# Side-chain changes in a nanobody designed against a RelE/StbE toxin

Target, a RelE/StbE replicon stabilization toxin from a Candidatus Saccharibacteria bacterium: MKAKLVFTKKAQKELGRLDAQTRKRIAIKLQYYLEQEKPLEHARPLVHSSLGSFRFRVGHYRIAFDKEGSKYVVVSVIHRKNAYKK

Starting binder, a nanobody: QVQLVESGGGSVQAGGSLRLSCAASGSTLTPQNLGWFRQAPGKEREGVAALLNFLGDTYYANSVKGRFTVSLDNAKNTVYLQMNSLKPEDTALYYCAADLAVKKGLLRPETYAYWGQGTQVTVSA

Modelled complex:
Amino acid sequence: MKAKLVFTKKAQKELGRLDAQTRKRIAIKLQYYLEQEKPLEHARPLVHSSLGSFRFRVGHYRIAFDKEGSKYVVVSVIHRKNAYKK
Amino acid sequence: QVQLVESGGGSVQAGGSLRLSCAASGSTLTPQNLGWFRQAPGKEREGVAALLNFLGDTYYANSVKGRFTVSLDNAKNTVYLQMNSLKPEDTALYYCAADLAVKKGLLRPETYAYWGQGTQVTVSA
């Protein structure tokens, strides 16, 4: 199964705020997950969230996405401290 | 449905410089693979320079390394090709190409779904 990684404009802007080393760490881990036989086994389902249907965790970052067939549509990239507004 | 419009082509003497631009529009998704390709008469289309938006990494054909620079202005959705120290063998129709998905092989035309109509670059001896 060939997984395809695509980004919304919002997610791309969020990535642009990160330094180059953090973006590289995220990219390596996302590519690793998507190359597995069952990529969603590495994701956490998100219930009742407008931030997407699934989430990968990469270090301190949460990568929310929706799956559309073979496409993994990244909809947000945020630091874990910003994912829990109190 | 990404639409790509190239500009900046023209005629220049060897040793000169040109800057090509490619404006992308028509999608709510951000193009991830962005590339410049060229085709001279009687030759196959070849990859020249490419950029992976996700990482900002750039890739160049050996024949243009050190002379050409690809860059991206995300605010304008425009990719550029700065071409310095131009040679007659750089004469070709230059195409902008894009793909929405992160894919390997950024200098291979088969990895791109969207193409511009091309802009001519002619380098006189």
């Amino acid at each position: 199964m060939k997984a395809k990684l695509v980004f919304t404009k919002k997610a791309q802007k969020e990535l642009g705020r990160l330094d180059a080393q953090t973006r590289k760490r995220i990219a390596i881990k996302l590519q690793y997950y998507l190359e597995q036989e069952k990529p969603l086994e590495h994701a956490r389902p998100l219930v009742h969230s407008s931030l997407g249907s699934f989430r990968f965790r990469v270090g301190h970052y949460r990568i929310a996405f929706d799956k559309e067939g073979s496409k993994y549509v990244v909809v947000s990239v945020i630091h874990r401290k910003n994912a829990y507004k109190k | 449905q990404v639409q790509l419009v190239e500009s900046g082509g023209g005629s220049v003497q060897a040793g000169g410089s040109l800057r090509l631009s490619c404006a992308a529009s028509g999608s709510t998704l951000t193009p991830q693979n962005l590339g410049w390709f060229r085709q001279a008469p009687g030759k196959e289309r070849e990859g020249v320079a490419a950029l992976l938006n996700f990482l900002g990494d750039t890739y160049y054909a050996n024949s243009v390394k050190g002379r050409f620079t690809v860059s991206l202005d995300n605010a304008k959705n425009t990719v550029y090709l700065q071409m310095n120290s131009l040679k007659p063998e750089d004469t070709a129709l230059y195409y902008c190409a894009a793909d929405l998905a992160v894919k390997k092989g950024l200098l291979r035309p088969e990895t791109y779904a969207y193409w511009g109509q091309g802009t001519q670059v002619t380098v006189s001896a």

Residues are numbered sequentially along each chain, not by an antibody scheme. All structures and changes in binding described here are computed, not measured.

The site combines a target strand, Lys4 to Phe7, with loop residue Thr8 and a helical surface that includes Gln12, Leu15, Lys24 and Ala27. The binder's CDR1 and CDR3 form backbone hydrogen bonds with the strand, while CDR2 lies against the helices. Each variant is compared with the working design, the best sequence up to that point.

## Leu29 to Asn, Gln32 to Trp

In CDR1, Leu29 rests on target Val6 and Thr8, and Gln32 touches target Phe7 and hydrogen-bonds to target Gln12. The binder bearing Asn29 and Trp32 is predicted to fall far short of the working design. It has no reliable docked position. Lost nonpolar contact at 29 or added bulk at 32 could be responsible.

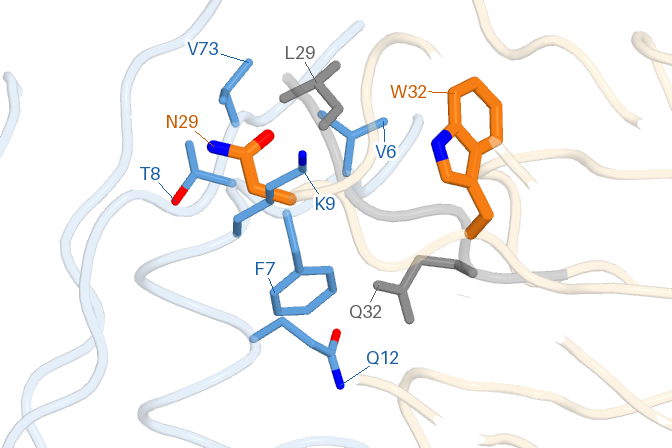
Leu29 to Asn and Gln32 to Trp overlaid on the starting pose near target Val6, Phe7, Thr8 and Gln12, with old side chains gray, new ones orange and target residues blue. The close-ups each come from a single predicted structure, whose polar contacts are dashed; the text follows the consensus of the predictions, so the two can differ.

## Gln32 to Lys, Leu55 to Met

Gln32 meets target Phe7 and Gln12, while Leu55 in CDR2 lies against target Lys24 and Ala27. My read on Lys32 with Met55 is a probable large loss in predicted affinity. The modelled arrangement is too uncertain to show contacts. Lysine may be a poor substitute for a neutral amide on this basic target, though Met55 is not tested separately.

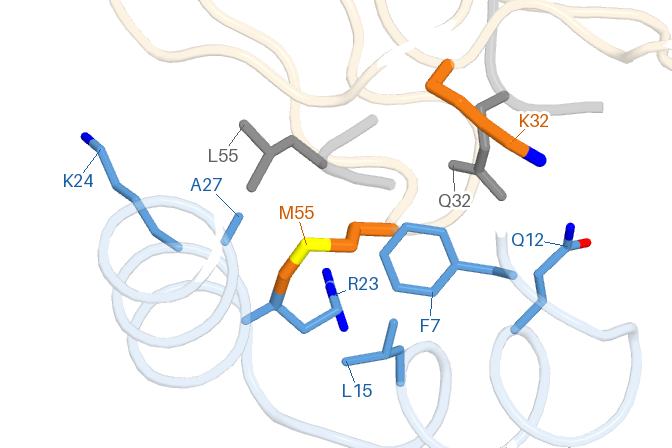
Gln32 to Lys and Leu55 to Met, with target Phe7, Gln12, Lys24 and Ala27.

## Thr30 to Met, Phe54 to Leu

Thr30 pairs its backbone with target Phe7 and touches target Gln12. Phe54 sits among target Phe7, Leu15, Ile26 and Ala27. With Met30 and Leu54, predicted affinity rises, and both changes enter the working design.

Met30 keeps the old contacts and also reaches target Lys9. Leu54 retains only target Phe7 and Ala27, and binder Lys103 is no longer close to the like-charged target Lys4. Methionine's reach or an easier fit for leucine may explain the gain, but neither is isolated.

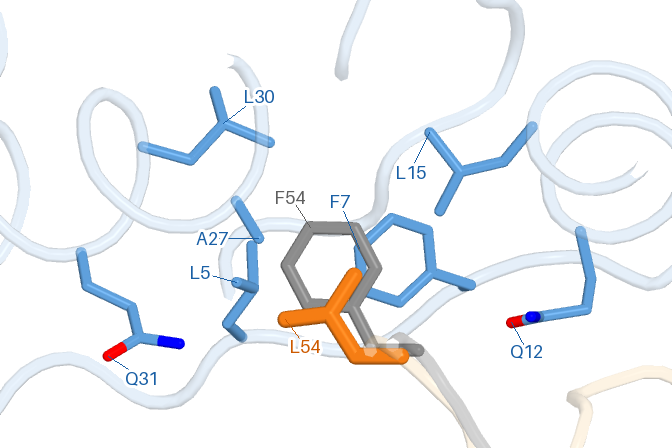
Phe54 to Leu, with target Phe7, Leu15, Ala27 and Gln31.

## Leu29 to Val, Ala101 to Ile

Leu29 covers target Val6 and Thr8, and Ala101 in CDR3 touches target Lys4. With Val29 and Ile101 in place, modelled binding is much weaker than for the working design. No convincing complex emerges. Both new residues branch close to the backbone, which may fit poorly against the target strand.

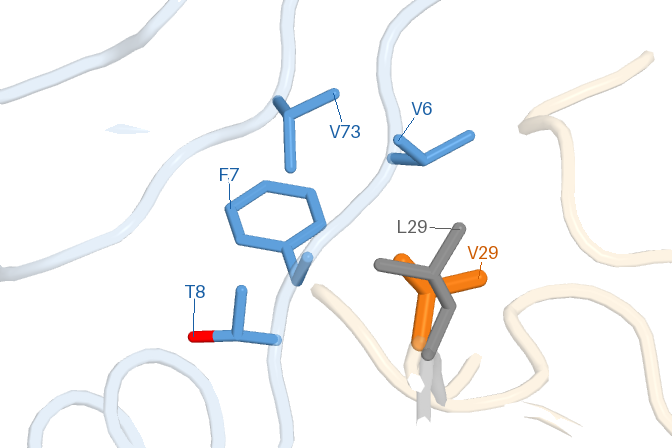
Leu29 to Val, with target Val6, Phe7, Thr8 and Val73.

## Leu29 to Ile, Gln32 to Met

These changes replace the leucine over target Val6 and Thr8 and the glutamine bonded to target Gln12. The binder bearing Ile29 and Met32 underperforms the working design by a wide predicted margin, and its placement is uncertain. Both keep roughly the old size, so the altered branching or the missing amide may be what matters.

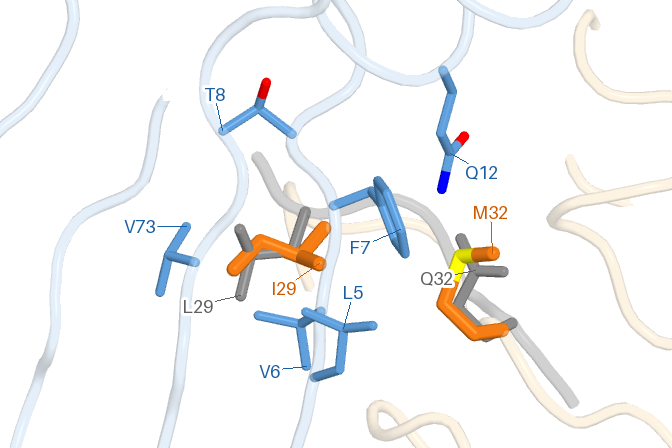
Leu29 to Ile and Gln32 to Met, with target Val6, Phe7, Thr8 and Gln12.

## Asn53 to Phe, Ala101 to Tyr

Asn53 in CDR2 touches and hydrogen-bonds to target Gln12, and Ala101 sits against target Lys4. I read Phe53 with Tyr101 as a likely steep drop in computed affinity. The binder finds no dependable position. Either ring could crowd the interface, and phenylalanine cannot make asparagine's side-chain hydrogen bond.

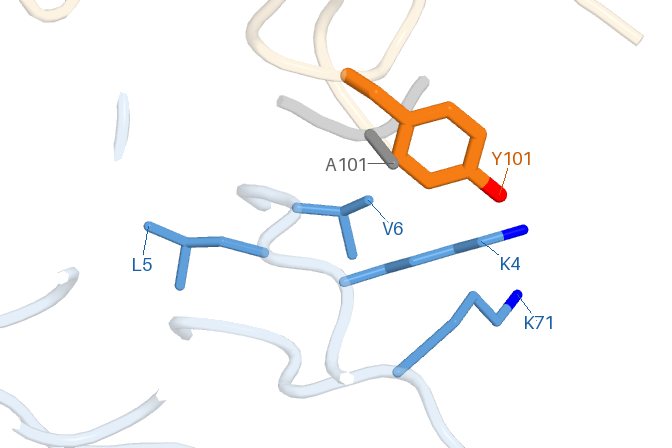
Ala101 to Tyr, with target Lys4, Leu5, Val6 and Lys71.

## Leu29 to Thr, Ala101 to His

Both original residues meet the target's strand region, Leu29 at Val6 and Thr8, and Ala101 at Lys4. With Thr29 and His101, predicted affinity falls sharply. There is no trustworthy interface to inspect. Threonine offers less nonpolar surface and histidine needs more room, but their effects cannot be separated.

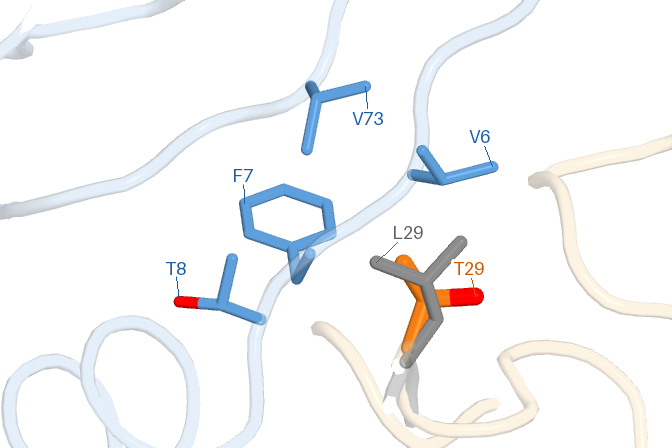
Leu29 to Thr, with target Val6, Phe7, Thr8 and Val73.

## Gln32 to Tyr

This time Gln32, the partner of target Phe7 and Gln12, changes alone. With Tyr32 in place, binding is predicted to be far weaker than for the working design. Docking is again unresolved, now through a single change. Alongside the Trp, Lys and Met variants, this suggests that the position needs glutamine's combination of size and hydrogen bonding.

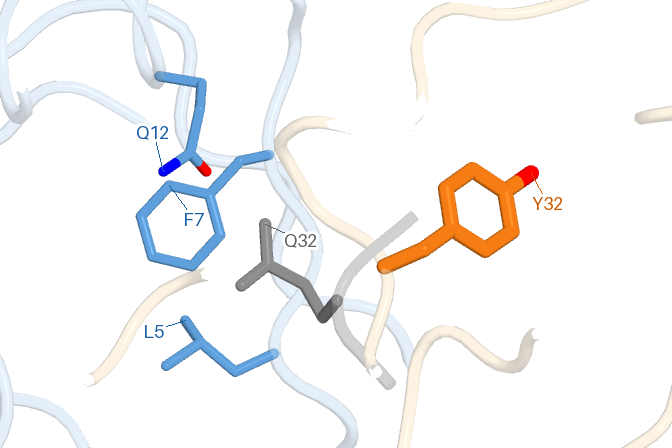
Gln32 to Tyr overlaid on the working design's pose, with target Leu5, Phe7 and Gln12.

## Lys103 to Arg

Lys103 in CDR3 has no persistent contact with the target in the working design. The binder bearing Arg103 is predicted to perform about like that design, so lysine stays. Arginine comes near target Lys4, a meeting of positive charges that apparently costs little.

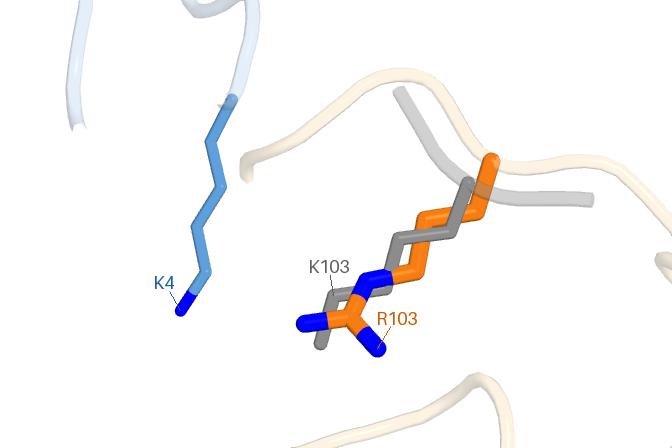
Lys103 to Arg, with target Lys4.

## Leu100 to Trp

Leu100 in CDR3 only grazes target Leu5 and Val6. My read on Trp100 is a probable loss in predicted affinity. The larger ring makes no more contact than leucine, and binder Lys103 moves close to target Lys4. The extra bulk may disturb the loop without adding useful packing.

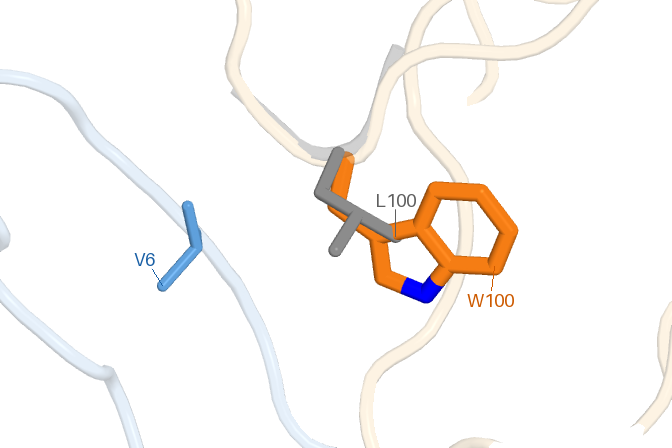
Leu100 to Trp, with target Val6.

## Ser27 to Asp, Val102 to Leu

Binder Ser27 brushes target Lys9, and Val102 pairs its backbone with target Leu5 while touching that side chain. With Asp27 and Leu102, modelled affinity falls.

Asp27 forms no salt bridge with target Lys9. Leu102 keeps the old contacts and adds target Phe7 and Gln31. In CDR2, however, Asn53 loses its packing against target Gln12, and Leu54 trades target Ala27 for Leu15. The longer residue at 102 may displace CDR2, although Asp27 could also contribute.

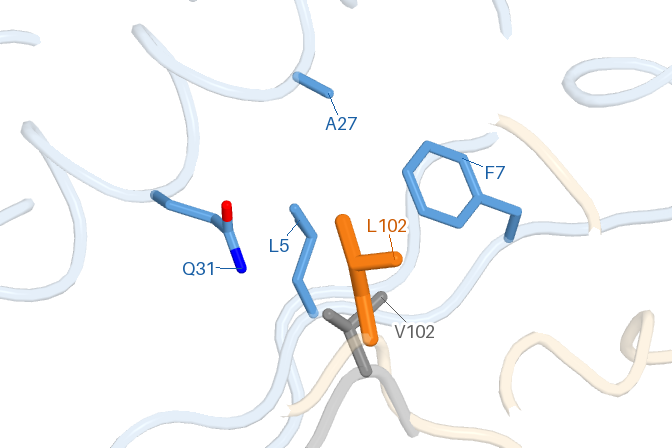
Val102 to Leu, with target Leu5, Phe7, Ala27 and Gln31.

## Gly56 to Met, Gly105 to Arg

Neither Gly56 in CDR2 nor Gly105 in CDR3 makes lasting contact with the target. With Met56 and Arg105 in place, predicted binding is stronger than for the working design, and both are carried forward. Met56 just reaches target Arg23, while Arg105 has no regular partner. These contacts explain little; replacing flexible glycines may steady one or both loops.

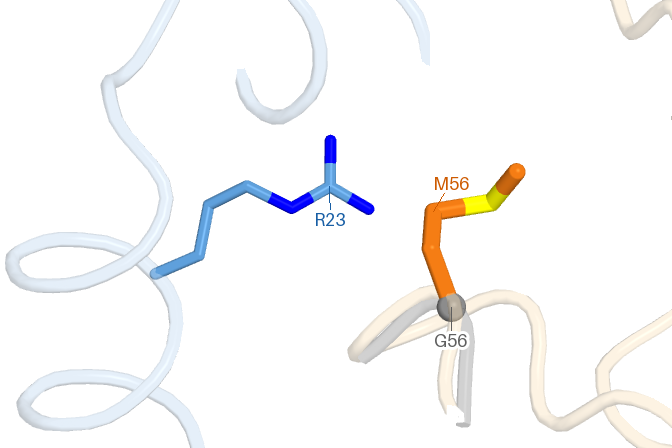
Gly56 to Met, with target Arg23.

## Leu29 to Tyr

Leu29 still lies over target Val6 and Thr8. The binder bearing Tyr29 underperforms the working design in the prediction. Tyrosine keeps both contacts, adds target Phe7 and Val73, and hydrogen-bonds to target Glu68. The added contacts do not account for the decline, which may reflect a closer match between this surface and leucine's shape.

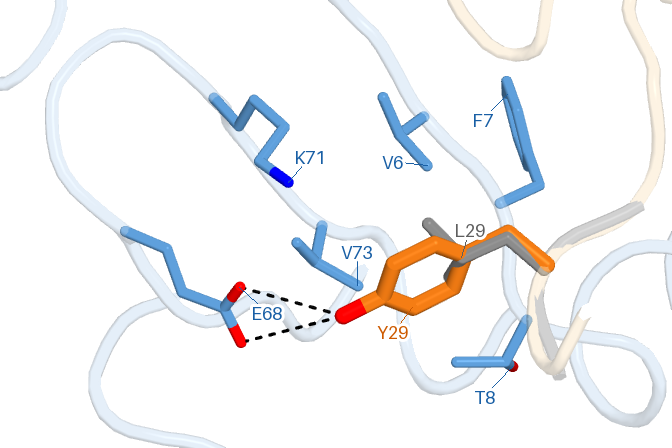
Leu29 to Tyr, with target Val6, Phe7, Thr8, Glu68 and Val73.

## Leu55 to Ala

Leu55 leans on target Lys24 and Ala27. I read Ala55 as a probable gain in computed affinity, and it joins the working design.

Alanine keeps only the target Lys24 contact, but its neighbors gain. Asn53 adds a backbone hydrogen bond to target Gln12, Leu54 reaches target Gln31, and Met56 settles against target Arg23. The smaller side chain seems to let CDR2 seat closer to the helices.

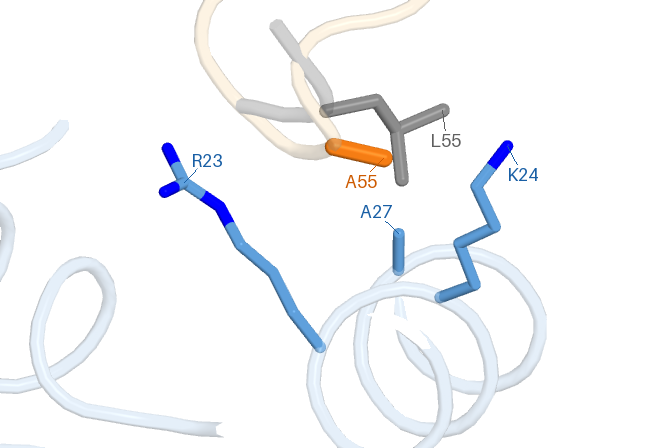
Leu55 to Ala, with target Arg23, Lys24 and Ala27.

## Lys103 to Arg, alongside Ala55, Met56 and Arg105

Lys103 still lacks a consistent target partner in the updated working design. With Arg103, predicted affinity stays about where it was, and lysine is retained. Arginine again approaches target Lys4, suggesting that either basic residue serves equally here.

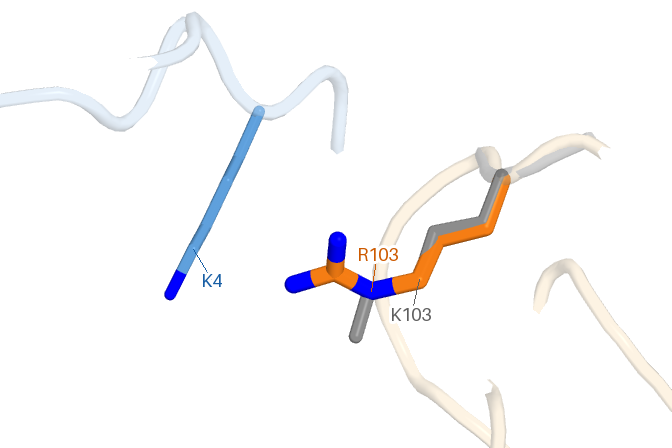
Lys103 to Arg, with target Lys4.

## Asn53 to Ala, Leu54 to Asn

Asn53 hydrogen-bonds to target Gln12 through its side chain, and has backbone bonds to that residue and target Arg23. Leu54 contacts target Phe7, Ala27 and Gln31 and has its own backbone bond to Arg23. With Ala53 and Asn54 in place, modelled binding is much weaker than for the working design.

The binder shifts. Ala53 keeps only a backbone bond to target Gln12, Asn54 touches only target Phe7, and Ala55 leaves target Lys24. Removing a hydrogen-bonding amide while placing another on a largely nonpolar patch probably unseats CDR2.

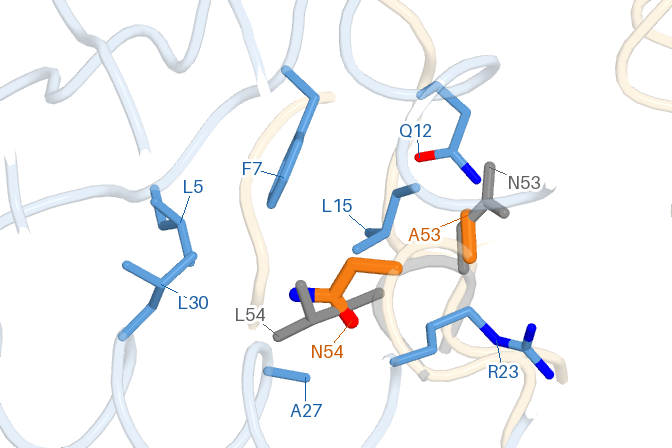
Asn53 to Ala and Leu54 to Asn, with target Phe7, Gln12, Arg23 and Ala27.

## Ser27 to Gly, Leu29 to Glu

Binder Ser27 lightly contacts target Lys9, and Leu29 spans target Val6 and Thr8. The binder bearing Gly27 and Glu29 is predicted to trail the working design. Gly27 gains a backbone hydrogen bond to target Lys9. Glu29 keeps target Val6 and forms a salt bridge with target Lys71, but loses Thr8. The new polar bonds may not repay the lost nonpolar cover or glycine's added flexibility.

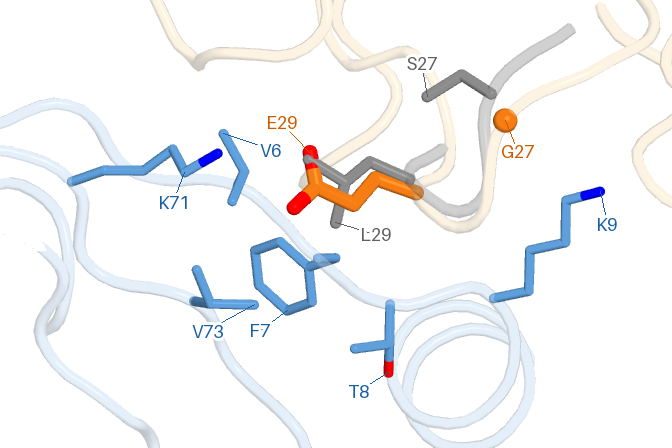
Ser27 to Gly and Leu29 to Glu, with target Val6, Thr8, Lys9 and Lys71.

## Met30 to Thr, Ala55 to Leu

These changes restore two starting residues. Met30 bonds to the backbone of target Phe7 and touches target Lys9 and Gln12, while Ala55 touches target Lys24. My read on Thr30 with Leu55 is a probable loss in predicted affinity.

Thr30 no longer reaches target Lys9. Leu55 regains target Ala27, but Asn53 loses its backbone bond and packing with target Gln12, and Leu54 loses target Gln31. This fits leucine holding CDR2 away from the helices, and leaves Met30's own contribution unsettled.

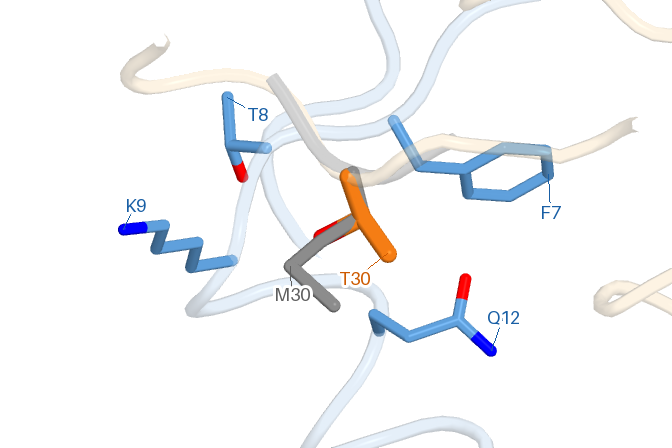
Met30 to Thr, with target Phe7, Thr8, Lys9 and Gln12.

## The resulting design

The best design overall carries Thr30 to Met, Phe54 to Leu, Leu55 to Ala, Gly56 to Met and Gly105 to Arg. It is predicted to bind far better than the start, with a confidently modelled interface.

Final binder: QVQLVESGGGSVQAGGSLRLSCAASGSTLMPQNLGWFRQAPGKEREGVAALLNLAMDTYYANSVKGRFTVSLDNAKNTVYLQMNSLKPEDTALYYCAADLAVKKRLLRPETYAYWGQGTQVTVSA

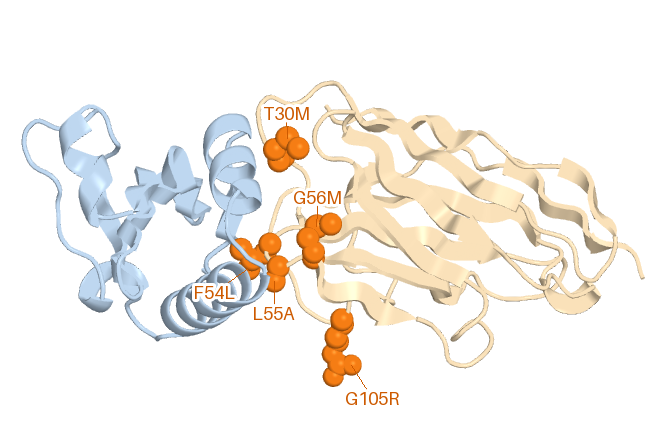
The whole final complex, with the target pale blue, the binder pale orange and side chains that differ from the start as orange spheres.

## What the predictions favor against this target

Along the target strand, the favored binder pairs the backbones of Met30 and Val102 with target Phe7 and Leu5. It keeps a nonpolar leucine at 29 over target Val6 and Thr8, and a small alanine at 101 beside target Lys4, though larger residues at 101 appear only in paired changes. The amides of binder Gln32 and Asn53 both hydrogen-bond to target Gln12, with the clearest evidence for keeping Gln32.

Against the helices, the predictions favor a medium nonpolar residue at 54 and a small one at 55, with Met56 lying along target Arg23. Only Ala55 shows a predicted gain on its own; Met30 comes with Leu54, and Met56 with Arg105. Binder Asp57 and Lys104 form salt bridges with target Lys24 and Glu35, though neither is varied. Position 103 accepts lysine or arginine.

The predictions argue against aromatic rings at 29, 32 and 100, against bulk at 55, and against giving up the amide at 53 together with the nonpolar side chain at 54. Extra contacts at one residue are a poor guide here: the favored side chains appear to be those that let the whole loop sit well.